Biochemist: A lone tryptophan sits among the aliphatic and charged side chains of this helical site. The target is a MarR-type helix-turn-helix protein: MNRFRAHSDPDDALDVLTEVVERIEVMWERSRGASPAPLSASQLRAMFVLERFPQMNLRALTEQLDSTPPSVSRLCDRLEAVGFLDRSLSPNSRREVELRLSERGRTYLSDLRSRRREHVRGLIEAMPASARTALVEGLLALRDTAVVPDAPRQEPGTQSA

The starting minibinder has 73 residues: DDEDLSFFAEILFALMQLLASIAEKTDSEKTKKRAAKLMKRLRFQLYQFDDDDDNEEFNELIQLAQSFVKKYS

Computed backbone of the complex, before any changes:
């Protein structure tokens, strides 16, 4: 029996990884729907970006979300209406509105993260210990075989002490 | 406990690195775009683990994902 199966082809590997990513997304969707005040996936993405990047304007948020300005503007309107987003005029630009996550928005994300961490812990605890070990060993073996990009080393030989 | 969350984060980390490796090795622009699209989707899952960890590994992984999405999408 040939040991070279579908995973040696890049497109076949991506097919498998697509399925894995989809199953992770379904898992998160189910946990989101159980929240007392559920937000859409797009609303959550915007909130996570605003939490991570404190000086955000509409253009930058649109780029981070890979979306369009009208769609992101409406998304921000809805988040502001529920009290999760604050807008203010930038002191450095007459035409720019600064977007920030409100305190209520930060609390919402903190609570969501806590629930999702408990969910993940439950799933991992339900796995047989041998399955967890085999998964870790498989991922480490794959990592050691694959070429891992070195983000700071794309220009080797330019480093000096 | 924190060990279970670290295990899941390592799986996500390894998946992201694997996608980056596929995107770098292939000559197919279609395959690069497929990989970048998956990296974009997976990147948002990683944001959920950022708030409690003083962990530069997550920041570097997020920056790597953003870099690949920008370069290949």

Structural biologist: That tryptophan is the target's Trp28. Every structure here is predicted, and every effect on binding is a computed judgement of the modelled interface, not a measurement. Each design is compared with the reference, the best so far, beginning with the starting sequence.

Biochemist: What does Phe44→Glu/Asn59→Trp do to the binder?

Structural biologist: It ranks far lower. In the reference, Phe44 in helix 2 lies against the target's Arg45, and Asn59 in helix 3 hydrogen-bonds to the target's Arg52. The edited binder cannot be placed reliably, and either edit could be responsible.

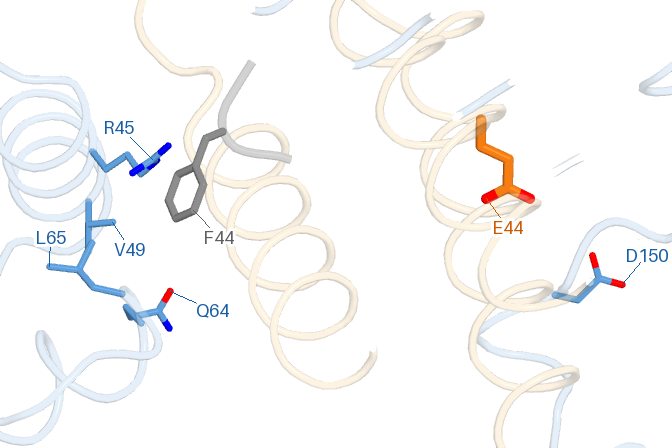
Phe44→Glu overlaid on the reference pose near Arg45 and Leu65, with the old side chain gray, the new one orange and target residues blue. Only one of the repeated predictions is pictured each time, with dashes for its possible hydrogen bonds; a bond that most other predictions lack is treated as absent in the text.

Biochemist: And Asp1→Glu/Gln66→Met?

Structural biologist: The ranking is about the same. Either N-terminal acid only grazes the target's Arg121. Met66 gives up the hydrogen bond from helix 3 to the target's Gln64, which suggests that bond is dispensable.

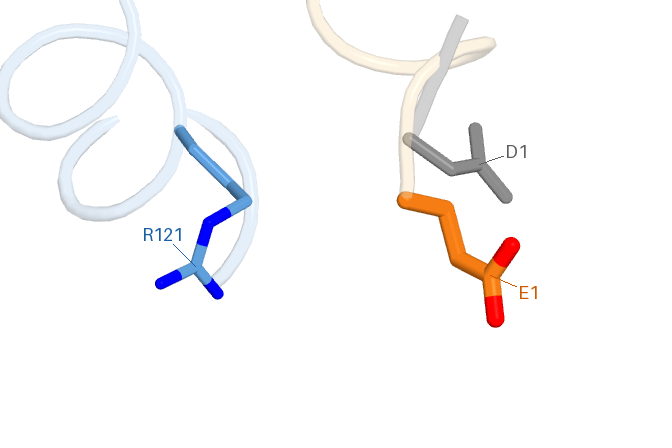
Asp1→Glu beside the target's Arg121.

Biochemist: What about Tyr47→Phe in helix 2?

Structural biologist: It ranks roughly level. The ring still meets the target's Phe48 and Arg52, now also Phe53, and the backbone keeps its hydrogen bond to Arg113. The hydroxyl seems to add little.

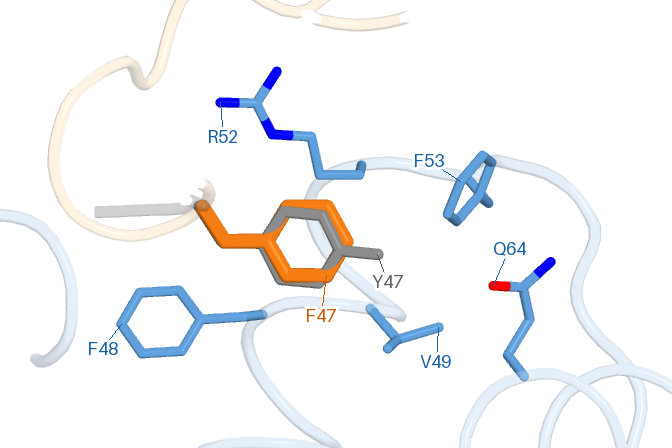
Tyr47→Phe among the target's Phe48, Arg52 and Phe53.

Biochemist: How does Phe49→Glu fare?

Structural biologist: Far lower. Phe49, at the end of helix 2, rests against the target's Trp28, and with glutamate no dependable complex emerges. A carboxylate is probably a poor substitute for a nonpolar ring beside that indole.

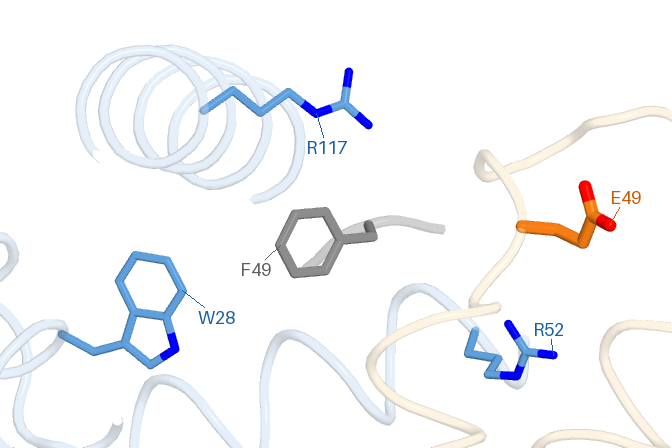
Phe49→Glu overlaid on the reference pose near the target's Trp28 and Arg117.

Biochemist: And Asp4→Ser in helix 1?

Structural biologist: This ranks higher and becomes the reference. Asp4 forms a salt bridge with the target's Arg132 but also sits near its Glu125. Serine keeps the contacts with the target's Arg121 and Ile124 while shedding the charge. Relieving the repulsion may be worth more than the lost bridge.

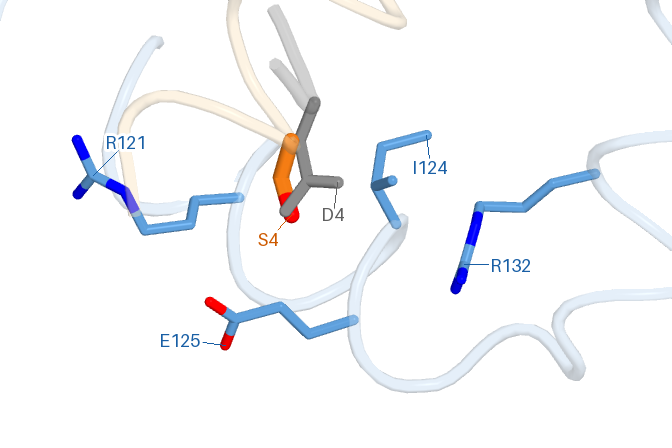
Asp4→Ser with the target's Arg121, Ile124, Glu125 and Arg132.

Biochemist: What happens with Gln45→His/Phe49→Tyr?

Structural biologist: The pair ranks far lower. Gln45 in helix 2 touches the target's Ile24 and hydrogen-bonds to Trp28, which Phe49 also contacts. The new pose is too uncertain to read. Polar rings may fit badly around the tryptophan, but the edits cannot be separated.

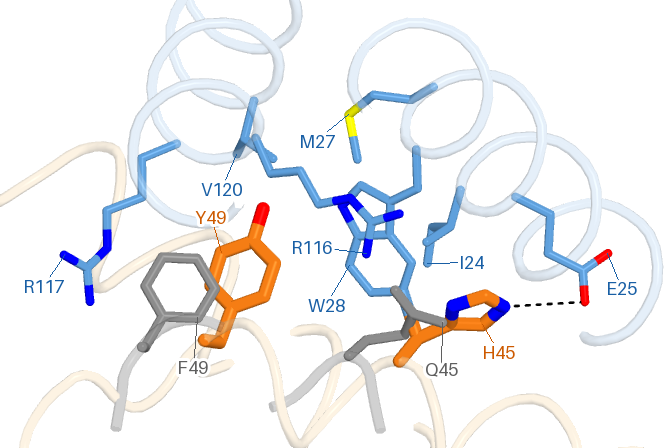
Gln45→His/Phe49→Tyr around the target's Ile24 and Trp28.

Biochemist: How about Leu19→Val/Ser21→Arg, both in helix 1?

Structural biologist: They rank higher, and both carry forward. Valine eases away from the target's Leu17, while position 21 trades a glancing contact with its Val147 for one with Thr145. Those contacts hardly explain the gain. Nearby, though, the binder's Glu10 and Phe13 engage the target's Arg143, and the binder's Leu18 regains Leu142, so the helix may be better seated.

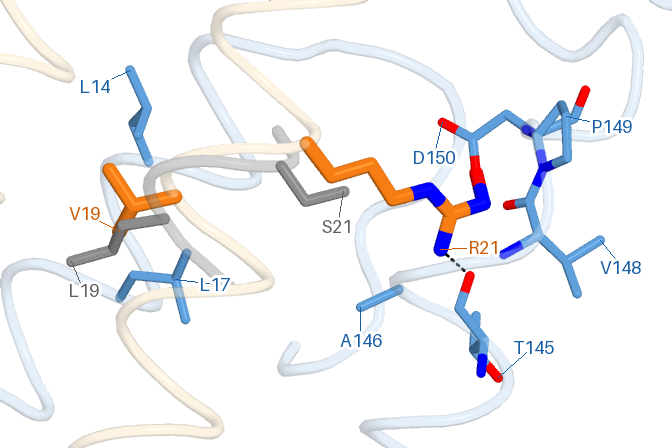
Leu19→Val/Ser21→Arg near the target's Leu17 and Thr145.

Biochemist: And Tyr47→Asn/Gln48→His?

Structural biologist: That design falls far lower, with no trustworthy placement. In the reference, Tyr47 covers the target's Phe48 and Arg52, while Gln48 lies against its Trp28 and Phe48 and hydrogen-bonds to Arg116. Losing nonpolar surface, disturbing that bond, or both could account for it.

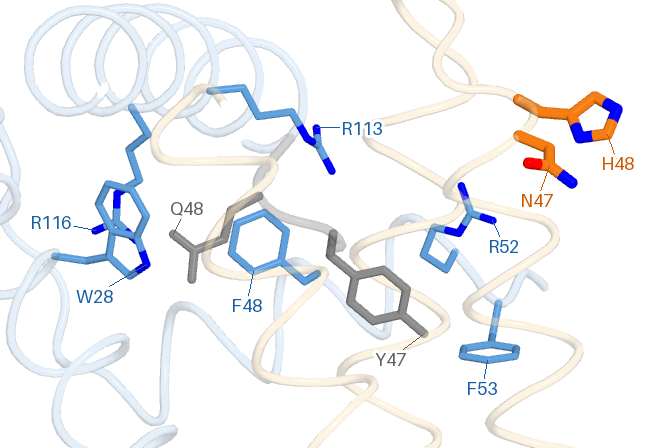
Tyr47→Asn/Gln48→His overlaid on the reference pose near the target's Trp28, Phe48, Arg52 and Arg116.

Biochemist: What does Ile62→Gln do in helix 3?

Structural biologist: It ranks lower. Isoleucine leans on the target's Arg52, whereas glutamine only brushes it, and the binder's Glu10 and Phe13 lose the target's Arg143. Arginine has a hydrocarbon stem, which probably suits a nonpolar neighbour here.

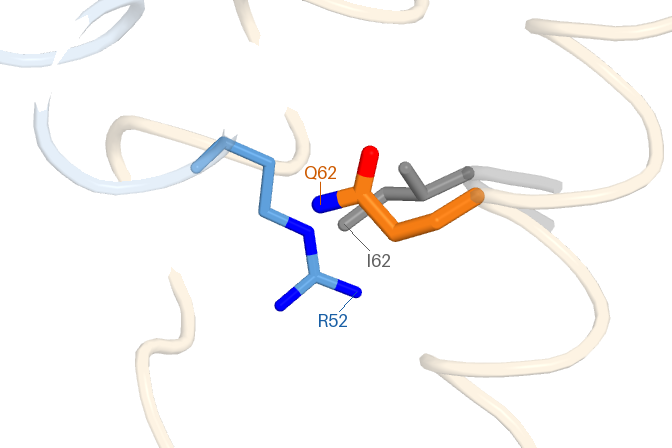
Ile62→Gln beside the target's Arg52.

Biochemist: What comes of Ala14→Arg/Gln45→Ile/Gln48→Glu/Val69→Ile?

Structural biologist: The set ranks higher and is the new reference. Ile45 replaces a hydrogen bond to the target's Trp28 with nonpolar contact and keeps Ile24. Glu48 now hydrogen-bonds to Trp28, and its link to the target's Arg116 becomes a salt bridge. Arg14 in helix 1 keeps the target's Leu139 and adds Leu140, but brings positive charge near Arg143. Position 69 stays clear of the target. The changes around the tryptophan look complementary, although no single edit can take the credit.

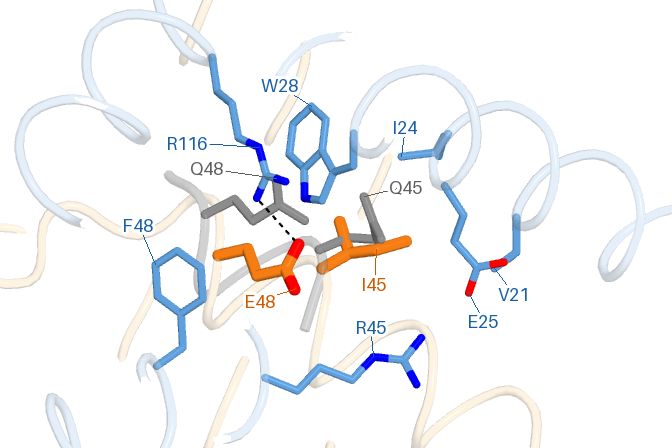
Gln45→Ile and Gln48→Glu with the target's Ile24, Trp28, Phe48 and Arg116.

Biochemist: And Ile45→Trp/Asp50→Phe?

Structural biologist: These rank far lower. Trp45 reaches the target's Val21 and hydrogen-bonds to its Glu25, but loses Trp28. In the loop after helix 2, Phe50 forfeits the salt bridge with the target's Arg52, and its backbone hydrogen bond moves from Arg113 to Arg52. Excess bulk and lost charge pairing are both plausible causes.

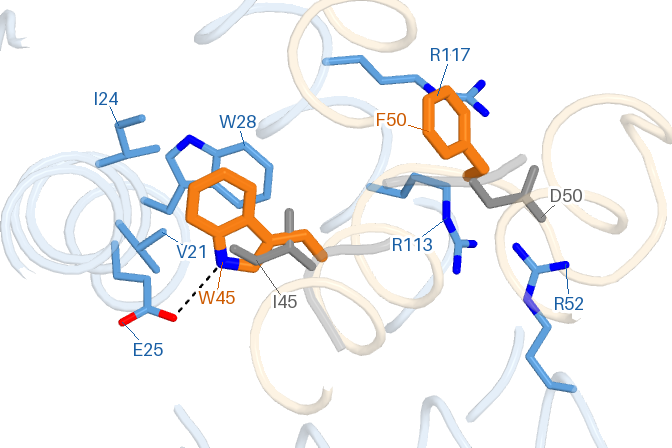
Ile45→Trp/Asp50→Phe near the target's Glu25, Trp28 and Arg52.

Biochemist: How does Ile22→Phe/Leu38→Phe compare?

Structural biologist: It also comes out far lower. Position 22 in helix 1 loses the target's Pro10 and picks up Leu17, which position 38 in helix 2 loses. The binder's Thr26 parts from Pro10 too. The rings may be too bulky to let these helices settle against the target.

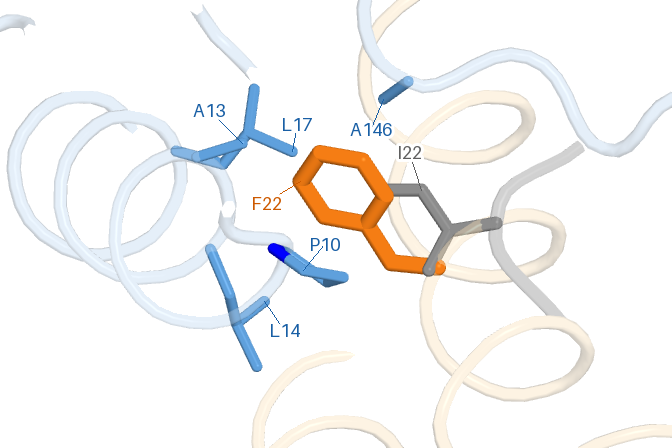
Ile22→Phe near the target's Pro10, Ala13, Leu14 and Leu17.

Biochemist: What about Phe7→Gln?

Structural biologist: The ranking is far lower. Phe7 in helix 1 nestles among the target's Ile124, Arg132, Leu135 and Val136, and with glutamine the prediction finds no convincing arrangement. This mostly hydrophobic patch appears to need a nonpolar anchor.

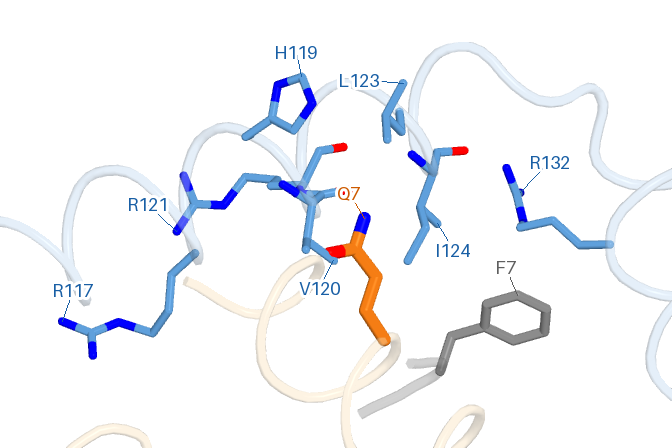
Phe7→Gln overlaid on the reference pose near the target's Ile124 and Arg132.

Biochemist: And Phe8→Trp/Phe44→Tyr?

Structural biologist: Far lower than the reference. Phe8 in helix 1 fits against the target's Met27, Trp28 and Val120, and Phe44 against its Arg45, Val49 and Leu65. The edited binder's position is unresolved. Both replacements add size and a polar group, which one or both sites may not tolerate.

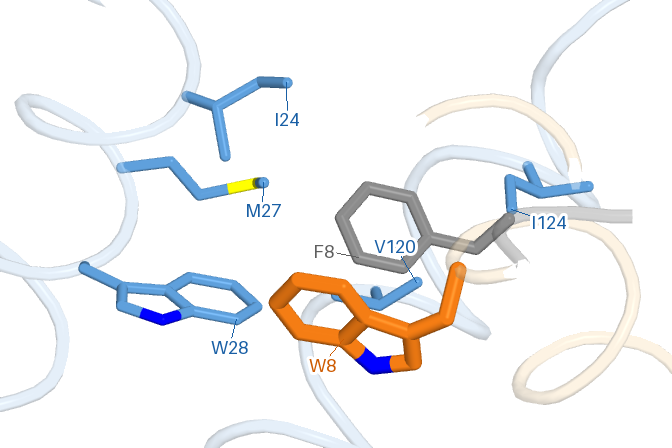
Phe8→Trp overlaid on the reference pose near the target's Met27, Trp28 and Val120.

Biochemist: What does Arg14→Gln/Tyr47→Ile give?

Structural biologist: A higher rank, so both edits enter the reference. Gln14 only skims the target's Leu139 and Leu140, but removes the like charge beside its Arg143. Ile47 gives up the target's Val49, Phe53 and a hydrogen bond to Gln64, yet contacts Phe48 and Arg52 and keeps the backbone bond to Arg113. The binder's Asp2 also gains a salt bridge with the target's Arg121. Charge relief may contribute, and position 47 apparently needs no ring.

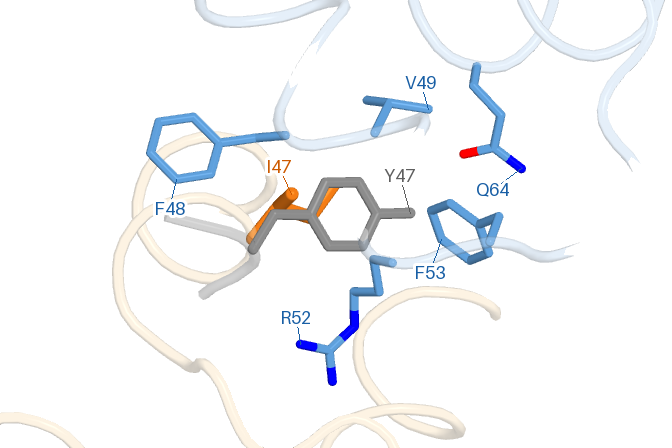
Tyr47→Ile among the target's Phe48, Arg52 and Phe53.

Biochemist: And Ile11→Thr/Phe49→Val?

Structural biologist: That ranks far lower. Ile11 in helix 1 sits against the target's Leu135 and Leu139, whereas threonine merely grazes Leu139. Val49 still touches Trp28, but its backbone hydrogen bond switches from the target's Arg117 to Arg52, and the binder shifts. Both edits shrink nonpolar side chains, which probably loosens the fit.

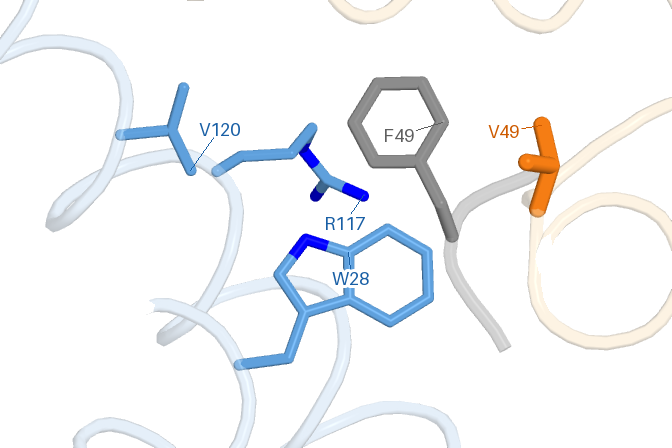
Phe49→Val near the target's Trp28, Arg117 and Val120.

Biochemist: Which design is best overall?

Structural biologist: The one carrying Asp4→Ser/Ala14→Gln/Leu19→Val/Ser21→Arg/Gln45→Ile/Tyr47→Ile/Gln48→Glu/Val69→Ile. It ranks far higher than the start, with a confidently predicted interface, though whether it really binds is unknown. Its sequence is: DDESLSFFAEILFQLMQLVARIAEKTDSEKTKKRAAKLMKRLRFILIEFDDDDDNEEFNELIQLAQSFIKKYS

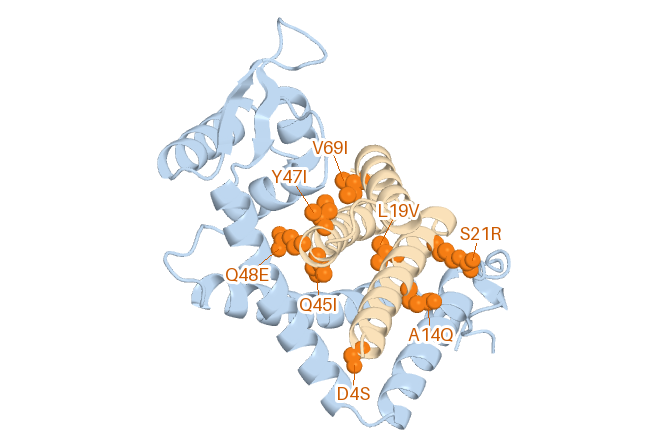
The final complex, with the target pale blue, the binder pale orange and side chains that differ from the start as orange spheres.

Biochemist: So what does this target want from a binder?

Structural biologist: The predictions favor nonpolar cover for its Trp28, supplied by the binder's Phe8, Ile45 and Phe49, with Glu48 linking that indole to the target's Arg116. They favor the binder's Phe7 and Ile11 on the patch around the target's Leu135, and nonpolar residues at binder positions 47 and 62 beside the target's Arg52, which pairs with the binder's Asp50. The best design also keeps Ile22, Leu38 and Phe44, and is neutral at positions 4 and 14.

The clearest things to avoid, from single edits, are polar replacements at binder positions 7, 49 and 62 and an aspartate at 4, near the target's Glu125. Combined edits argue more tentatively against larger rings at 8, 22, 38, 44 and 45, smaller side chains at 11 and 49, and positive charge at 14.